# Recognizing an extended chain and a mixed pocket on a HIT domain protein

This site on a HIT domain-containing protein from Pseudomonadota poses a double chemical problem. An extended N-terminal segment offers backbone hydrogen bonds, while a neighboring pocket mixes hydrophobic side chains with histidines and an aspartate. Here a 63-residue minibinder meets the segment with its fourth strand and the pocket with its second helix. All structures and binding effects described are computed, not measured.

Target sequence: MVQGDIAPIKVYEDDNVMVIMDIFPESKGHLLIIPKAHYDDLLTMPSALLTAVMALSQRLAVAAKAALAADGIKIVQYNGKAAGQTVFHYHMHVIPAYTGQPFARHATKPADEDELRALANRIADNLRD

Starting binder: LERFLEFLKSLGSDFEIYYSKKRNLYAAIEYRDGEVVNFYIYDPETDEIFKAESEFAVIAKFN

Here is the predicted structure of the unmutated complex.
Amino acid sequence: MVQGDIAPIKVYEDDNVMVIMDIFPESKGHLLIIPKAHYDDLLTMPSALLTAVMALSQRLAVAAKAALAADGIKIVQYNGKAAGQTVFHYHMHVIPAYTGQPFARHATKPADEDELRALANRIADNLRD
Amino acid sequence: LERFLEFLKSLGSDFEIYYSKKRNLYAAIEYRDGEVVNFYIYDPETDEIFKAESEFAVIAKFN
């Protein structure tokens, strides 16, 4: 018996890219930028797609700082198991940073779903073209 | 795990099954006629089976 459905909490979507909230965030507002086409990592991605992902990360960083009063932004990606990649569909992490608050690495509990939806809405409302 | 495998078998489809040690979760990708049709997530601690809306929900959960 299926207990229920799980859906991503979306911040932004276009024909090529999905942006969602990380469920085990390193910080408040931790985002994932995920190309819709499957590439294991950046090594085989078309350059135009990588460029679009990086440009979107800038827009998201600005939006997250405005929406959440973040003091900085950490941008991370893992390309290959040796680099720490554990899910082999390319994604870029956009992680807001707050002075005096360490990143919550190795979180074992999922974040509250209602809080994530509220954060997603706030970031999306601040997203500029 | 035994209940999850029985559930998948009852669907009569082809599956690929993955385990994340980091999250202690299983994922199954359901194929029909060579195409992905569904995603499932199984939590062995609670013995609960969830249907994932898309690949993105799996990425979010397993990341």

Each mutant is made from, and compared with, the best design so far, called the incumbent. Residues belong to the binder unless assigned to the target.

## The paired strand and the pocket

Tyr18Ile + Lys51Arg is predicted to bind better and becomes the incumbent. Arg51 keeps the fourth strand's backbone hydrogen bonds to target Gly4 and Ile6, and adds packing and a salt bridge with target Asp5. Position 18, in the first strand, has no steady contact before or after, so the charge pair is the likelier cause, although it is not tested alone.

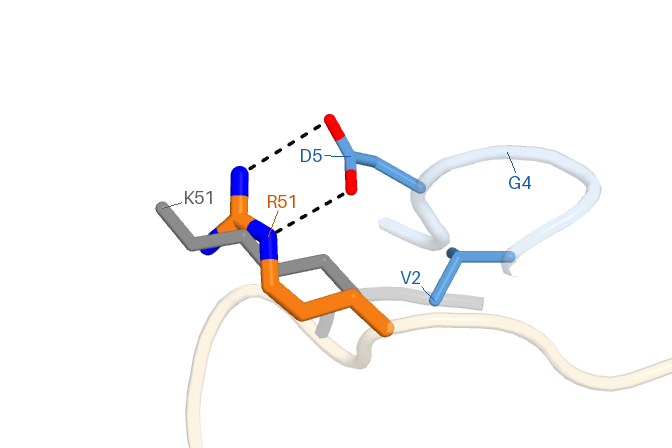
Lys51Arg beside target Val2, Gly4 and Asp5, with the old side chain gray, the new one orange and target residues blue. These views use one predicted model apiece and draw its polar contacts as dashes; the text counts only contacts that most of the models share.

Phe56Arg + Asn63Arg is predicted to be severely damaging. In the incumbent, helical Phe56 lies against target Pro8, Met18, Ile34 and Lys36, while terminal Asn63 hydrogen-bonds to target Asp22. The mutant cannot be placed reliably, but long cations plausibly suit neither the largely nonpolar patch nor the space around the terminus.

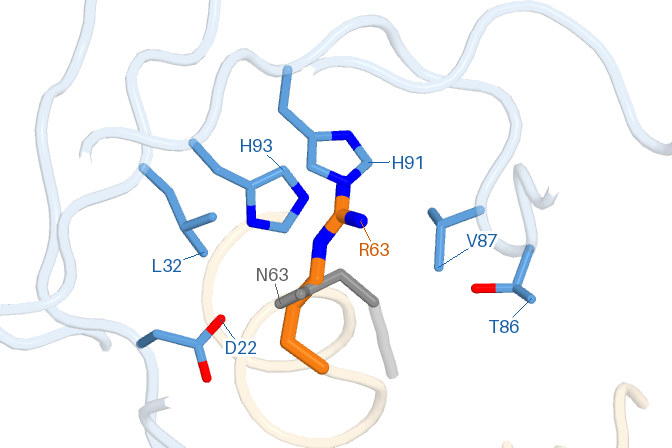
Asn63Arg, laid onto the incumbent's pose, among target Asp22, Leu32, His91 and His93.

For Lys22Asp + Arg23Phe, predicted affinity is far lower. The incumbent's loop rests Arg23 on target Phe24 and hydrogen-bonds it to the backbone of target Ala107, while Lys22 grazes target Arg105. Phenylalanine cannot donate that bond, but without a dependable model the loss cannot be assigned to either edit.

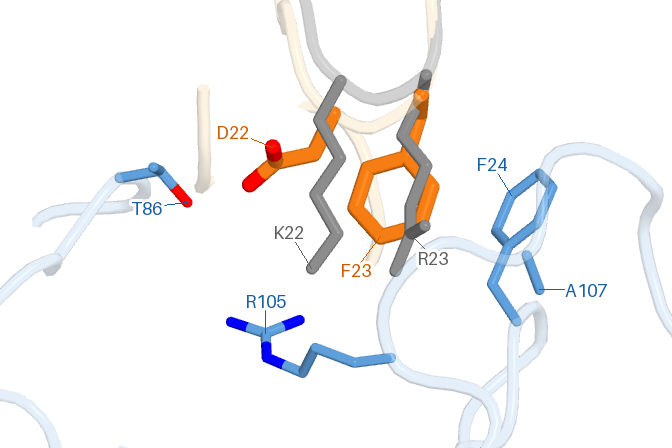
Lys22Asp + Arg23Phe, laid onto the incumbent's pose, near target Phe24, Arg105 and Ala107.

The calculation disfavors Phe50Lys + Phe56Ile. One lost ring covers target Gln3, Gly4 and Ile6 from the strand, and the other covers the patch around target Met18. No convincing pose emerges, so reduced nonpolar burial is only an inference.

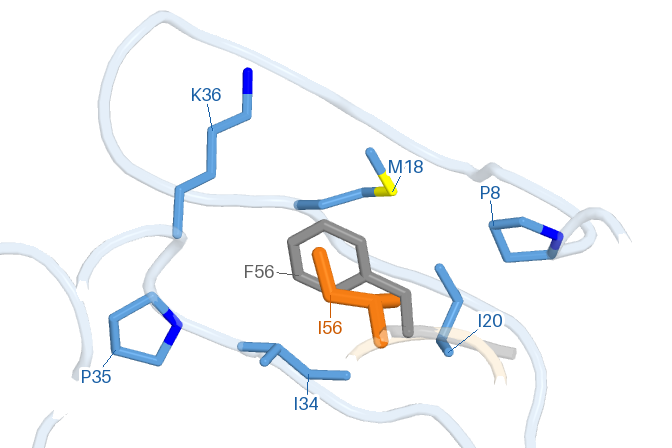
Phe56Ile against target Pro8, Met18, Ile34 and Lys36.

Ile49Thr + Glu55Pro is predicted to impair binding. Ile49 pairs its backbone with target Gln3, and Glu55, in the second helix, hydrogen-bonds to target His89. Proline lacks the carboxylate and threonine makes the strand more polar; either could matter, as the mutant's placement is uncertain.

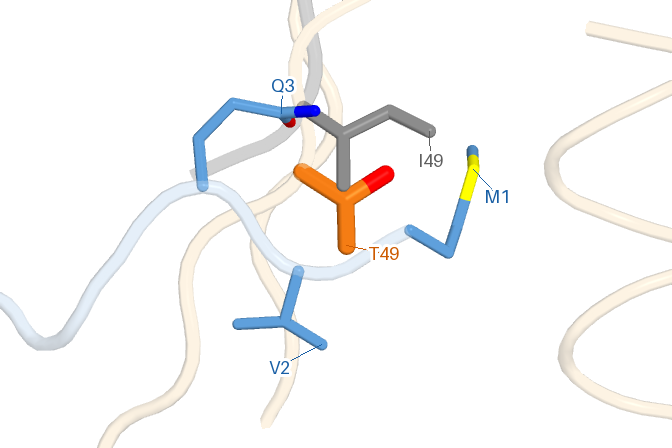
Ile49Thr beside target Met1, Val2 and Gln3.

Phe7Tyr + Glu55Leu is predicted to bind worse. Either ring at position 7, in the first helix, touches target Val2. Leu55 still leans on target His89 but cannot hydrogen-bond to it, and the strand loses hydrogen bonds to target Gln3 and Gly4. Packing alone may be a poor substitute for these polar contacts.

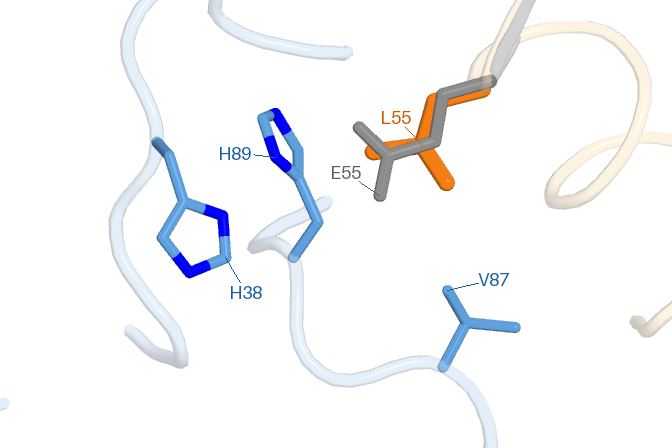
Glu55Leu near target His38, Val87 and His89.

## The second helix and the C-terminus

Predicted affinity falls with Phe56Asn + Phe62Leu. In the incumbent, Phe62 uses its backbone to bond to target Thr86, whereas Phe56 applies its ring to the hydrophobic patch. A small amide on that patch is therefore the stronger suspect, though no reliable pose confirms it.

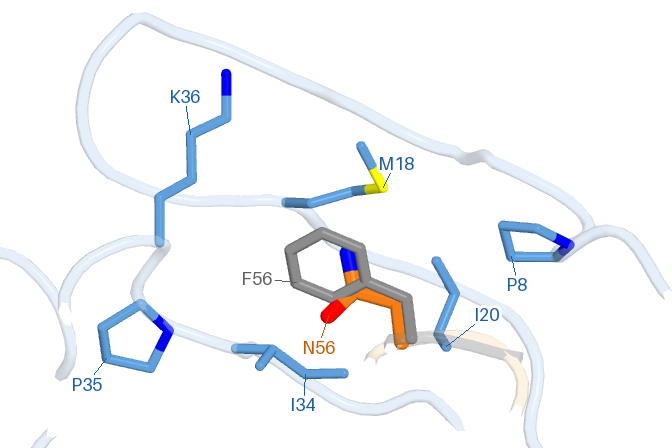
Phe56Asn against target Pro8, Met18, Ile34 and Lys36.

Lys61His + Asn63Ser is predicted to improve binding and is carried forward. His61 touches target Ile6, Ile23 and Phe24, just as lysine does. The smaller Ser63 keeps the hydrogen bond to target Asp22 and contact with target Leu32 and His91, but no longer reaches target His93. Arg23 also loses its bond to target Ala107, so the contacts do not explain the gain.

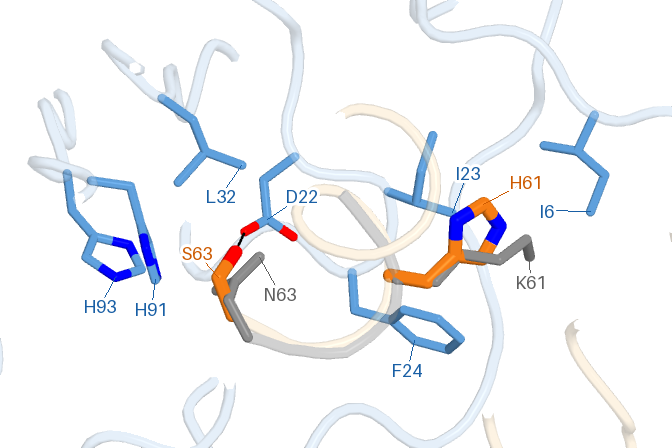
Lys61His + Asn63Ser among target Ile6, Asp22, Ile23, Phe24 and His91.

Tyr40Arg + Glu55Asp is strongly disfavored by the calculation. Tyr40, in the third strand, only brushes target Val2, while Glu55 bonds to target His89. Aspartate may be too short for that bond, or arginine may disturb the binder's sheet; the model is too uncertain to say.

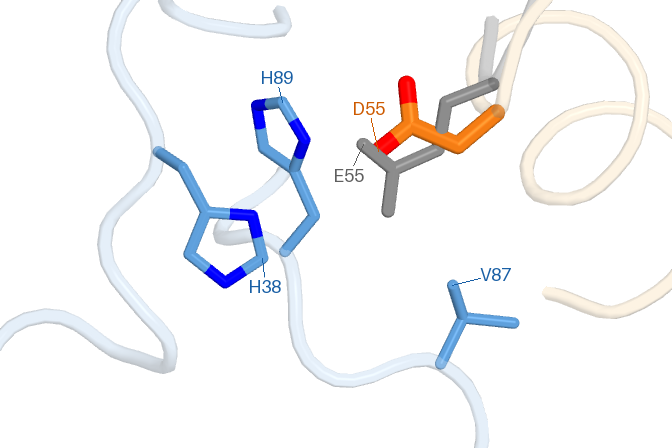
Glu55Asp near target His38, Val87 and His89.

Lys22Gln + Phe62Lys is predicted to bind much worse. Lys22 merely skims target Arg105 through Thr108, and Phe62 bonds to target Thr86 through its backbone. These modest contacts do not account for so large a loss, and the mutant has no trustworthy pose. Both mutants that replace Lys22 fare badly, but neither isolates it.

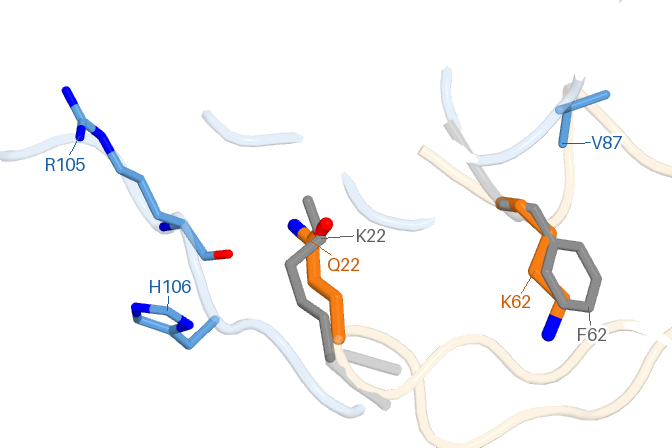
Lys22Gln + Phe62Lys, laid onto the incumbent's pose, near target Val87, Arg105 and His106.

## Along the target's N-terminal segment

Asp47Glu + Ser54Arg lowers predicted affinity. Either acid at strand position 47 scarcely reaches target Gln3. In the following loop, position 54 trades a glancing contact with target Pro8 for equally faint ones with target Glu13 and Met18. Neighboring Glu53 also leaves target Pro8, which suggests a shifted loop.

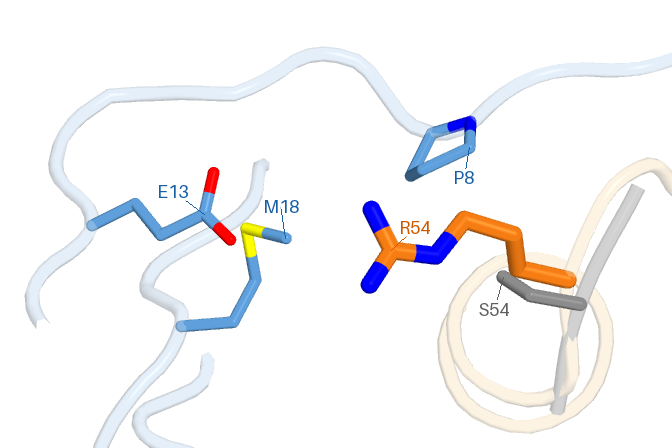
Ser54Arg near target Pro8, Glu13 and Met18.

Glu53Leu + Ala57Tyr is predicted to be damaging. Leu53 keeps the backbone bond to target Ile6 but shifts its packing from target Pro8 toward Asp5. Where helical Ala57 touches only target Ile6, tyrosine also reaches target Ala7, Pro8 and Ile23. However, Ala60 loses its backbone bond to target Ile23 and His61 leaves target Ile6, so the ring may wedge the helix away.

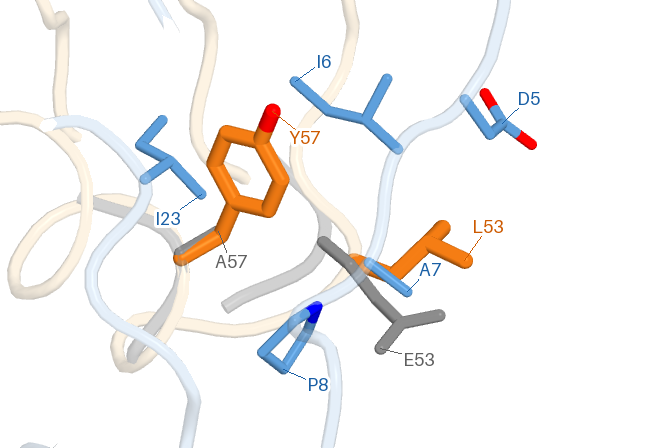
Glu53Leu + Ala57Tyr beside target Asp5, Ile6, Ala7, Pro8 and Ile23.

With Glu48Gln + Arg51Glu, the design is predicted to bind worse. Strand position 48 still lies against target Gln3, and position 51 keeps its backbone bonds. The salt bridge to target Asp5, however, gives way to two neighboring carboxylates, making repulsion the natural explanation.

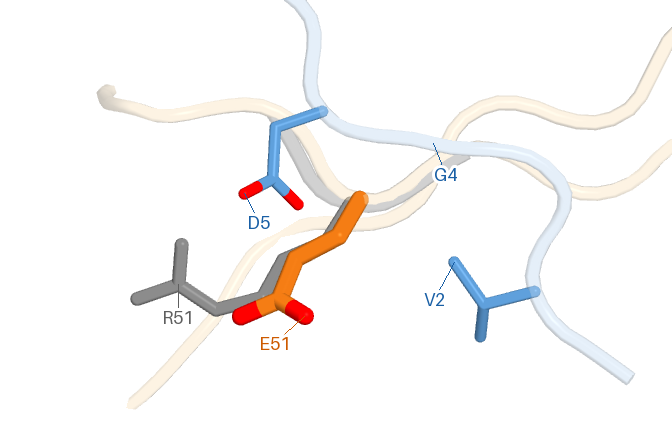
Arg51Glu beside target Val2, Gly4 and Asp5.

Glu48Gln + Glu53Tyr is disfavored by the calculation. Gln48 again preserves contact with target Gln3. Tyr53 touches and hydrogen-bonds to target Asp5, but gives up the backbone bond to target Ile6 and packing with target Ala7 and Pro8. The exchange appears unprofitable, although a cost from Gln48 cannot be excluded.

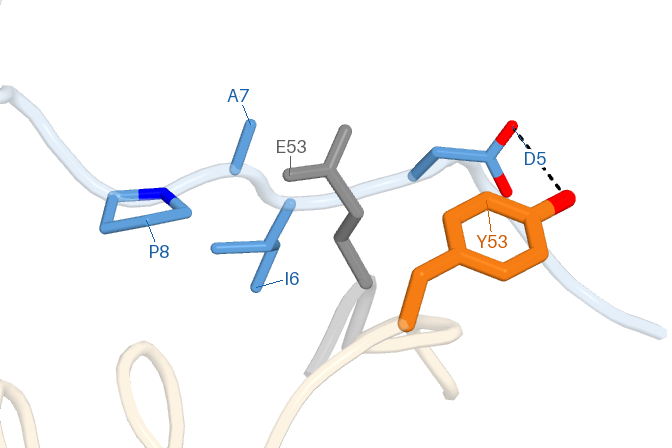
Glu53Tyr beside target Asp5, Ile6, Ala7 and Pro8.

Arg3Tyr + Phe50Trp is predicted to be advantageous and becomes the incumbent. In the first helix, Tyr3 replaces arginine's marginal contacts with a hydrogen bond to the backbone of target Met1. Trp50 covers target Gln3, Gly4 and Ile6 as phenylalanine does, but with a broader ring. Either edit could supply the gain.

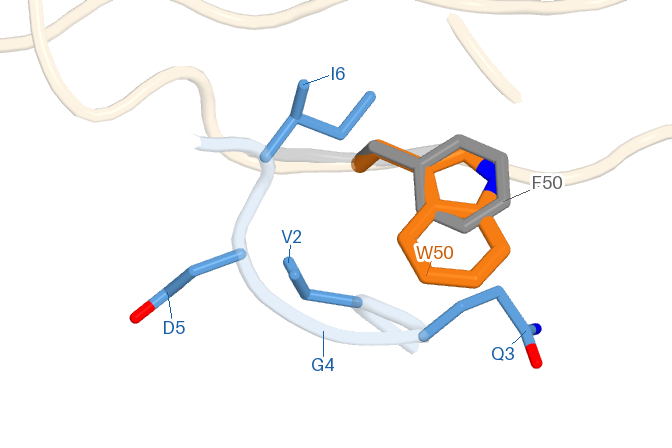
Phe50Trp over target Gln3, Gly4 and Ile6.

## The rim of the pocket

Predicted affinity is higher for Ile29Thr + Phe62Leu, and both edits are kept. Position 29, in the second strand, makes no lasting target contact in either form, and Leu62 touches target Val87 more lightly than phenylalanine does. Ser63 switches its hydrogen bond from target Asp22 to target His91. The cause of the gain is unclear, but the acceptance of Leu62 here points to Phe56Asn as the liability in their earlier pairing.

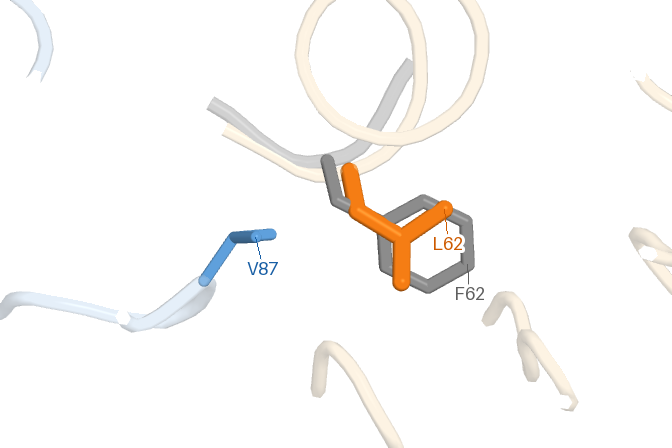
Phe62Leu next to target Val87.

Tyr3Met + Arg23Asn is favored by the calculation and is retained. Met3 gives up the hydrogen bond to target Met1. Asn23 stays against target Phe24 but lacks arginine's bonds to the backbone of target Phe24 and Ala107. These losses do not explain the improvement, though they suggest that those bonds are dispensable.

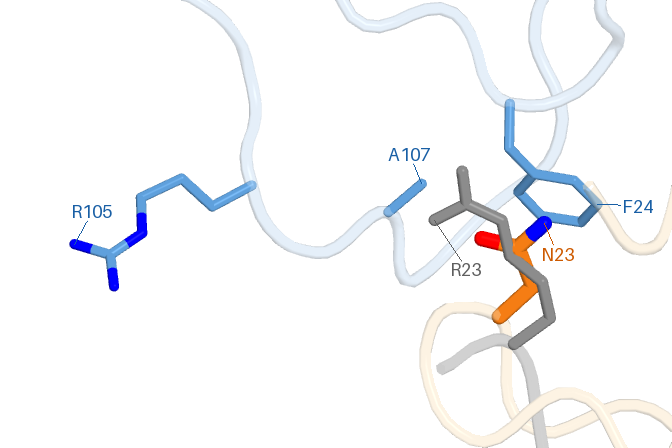
Arg23Asn near target Phe24, Arg105 and Ala107.

## The interface as a whole

The best design carries Arg3Met + Tyr18Ile + Arg23Asn + Ile29Thr + Phe50Trp + Lys51Arg + Lys61His + Phe62Leu + Asn63Ser. It is predicted to bind far better than the starting binder, and its interface is modelled with confidence.

Final binder: LEMFLEFLKSLGSDFEIIYSKKNNLYAATEYRDGEVVNFYIYDPETDEIWRAESEFAVIAHLS

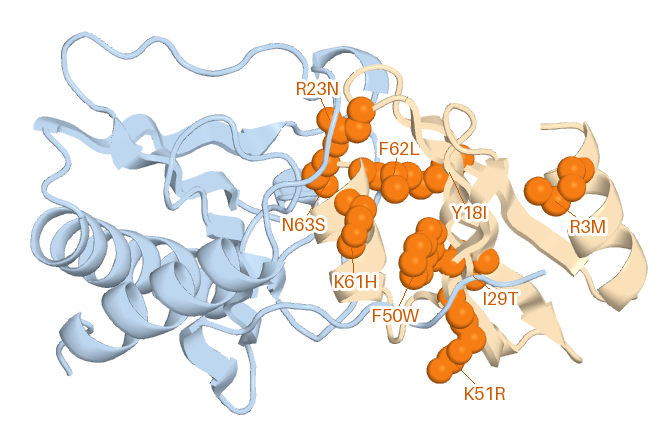
The final complex, with the target pale blue, the binder pale orange and side chains that differ from the start as orange spheres.

Along the target's N-terminal segment, the predictions favor backbone pairing through binder positions 49, 51 and 53, an aromatic ring at 50, and arginine at 51 opposite target Asp5. In the pocket they favor glutamate at 55 for target His89, phenylalanine at 56 on the hydrophobic patch, histidine at 61 and a small polar residue at 63. Ile59 and Ala60, never edited, add nonpolar packing and a backbone bond. At the rim, the best design pairs Lys22 with target Glu26 and rests Asn23 on target Phe24.

The calculations argue against an acid at 51, bulky replacements at 53, 54 or 57, long cations at 62 or 63, and loss of Lys22, Glu55 or Phe56. Because every mutant carries two edits, each of these single-position preferences remains an inference.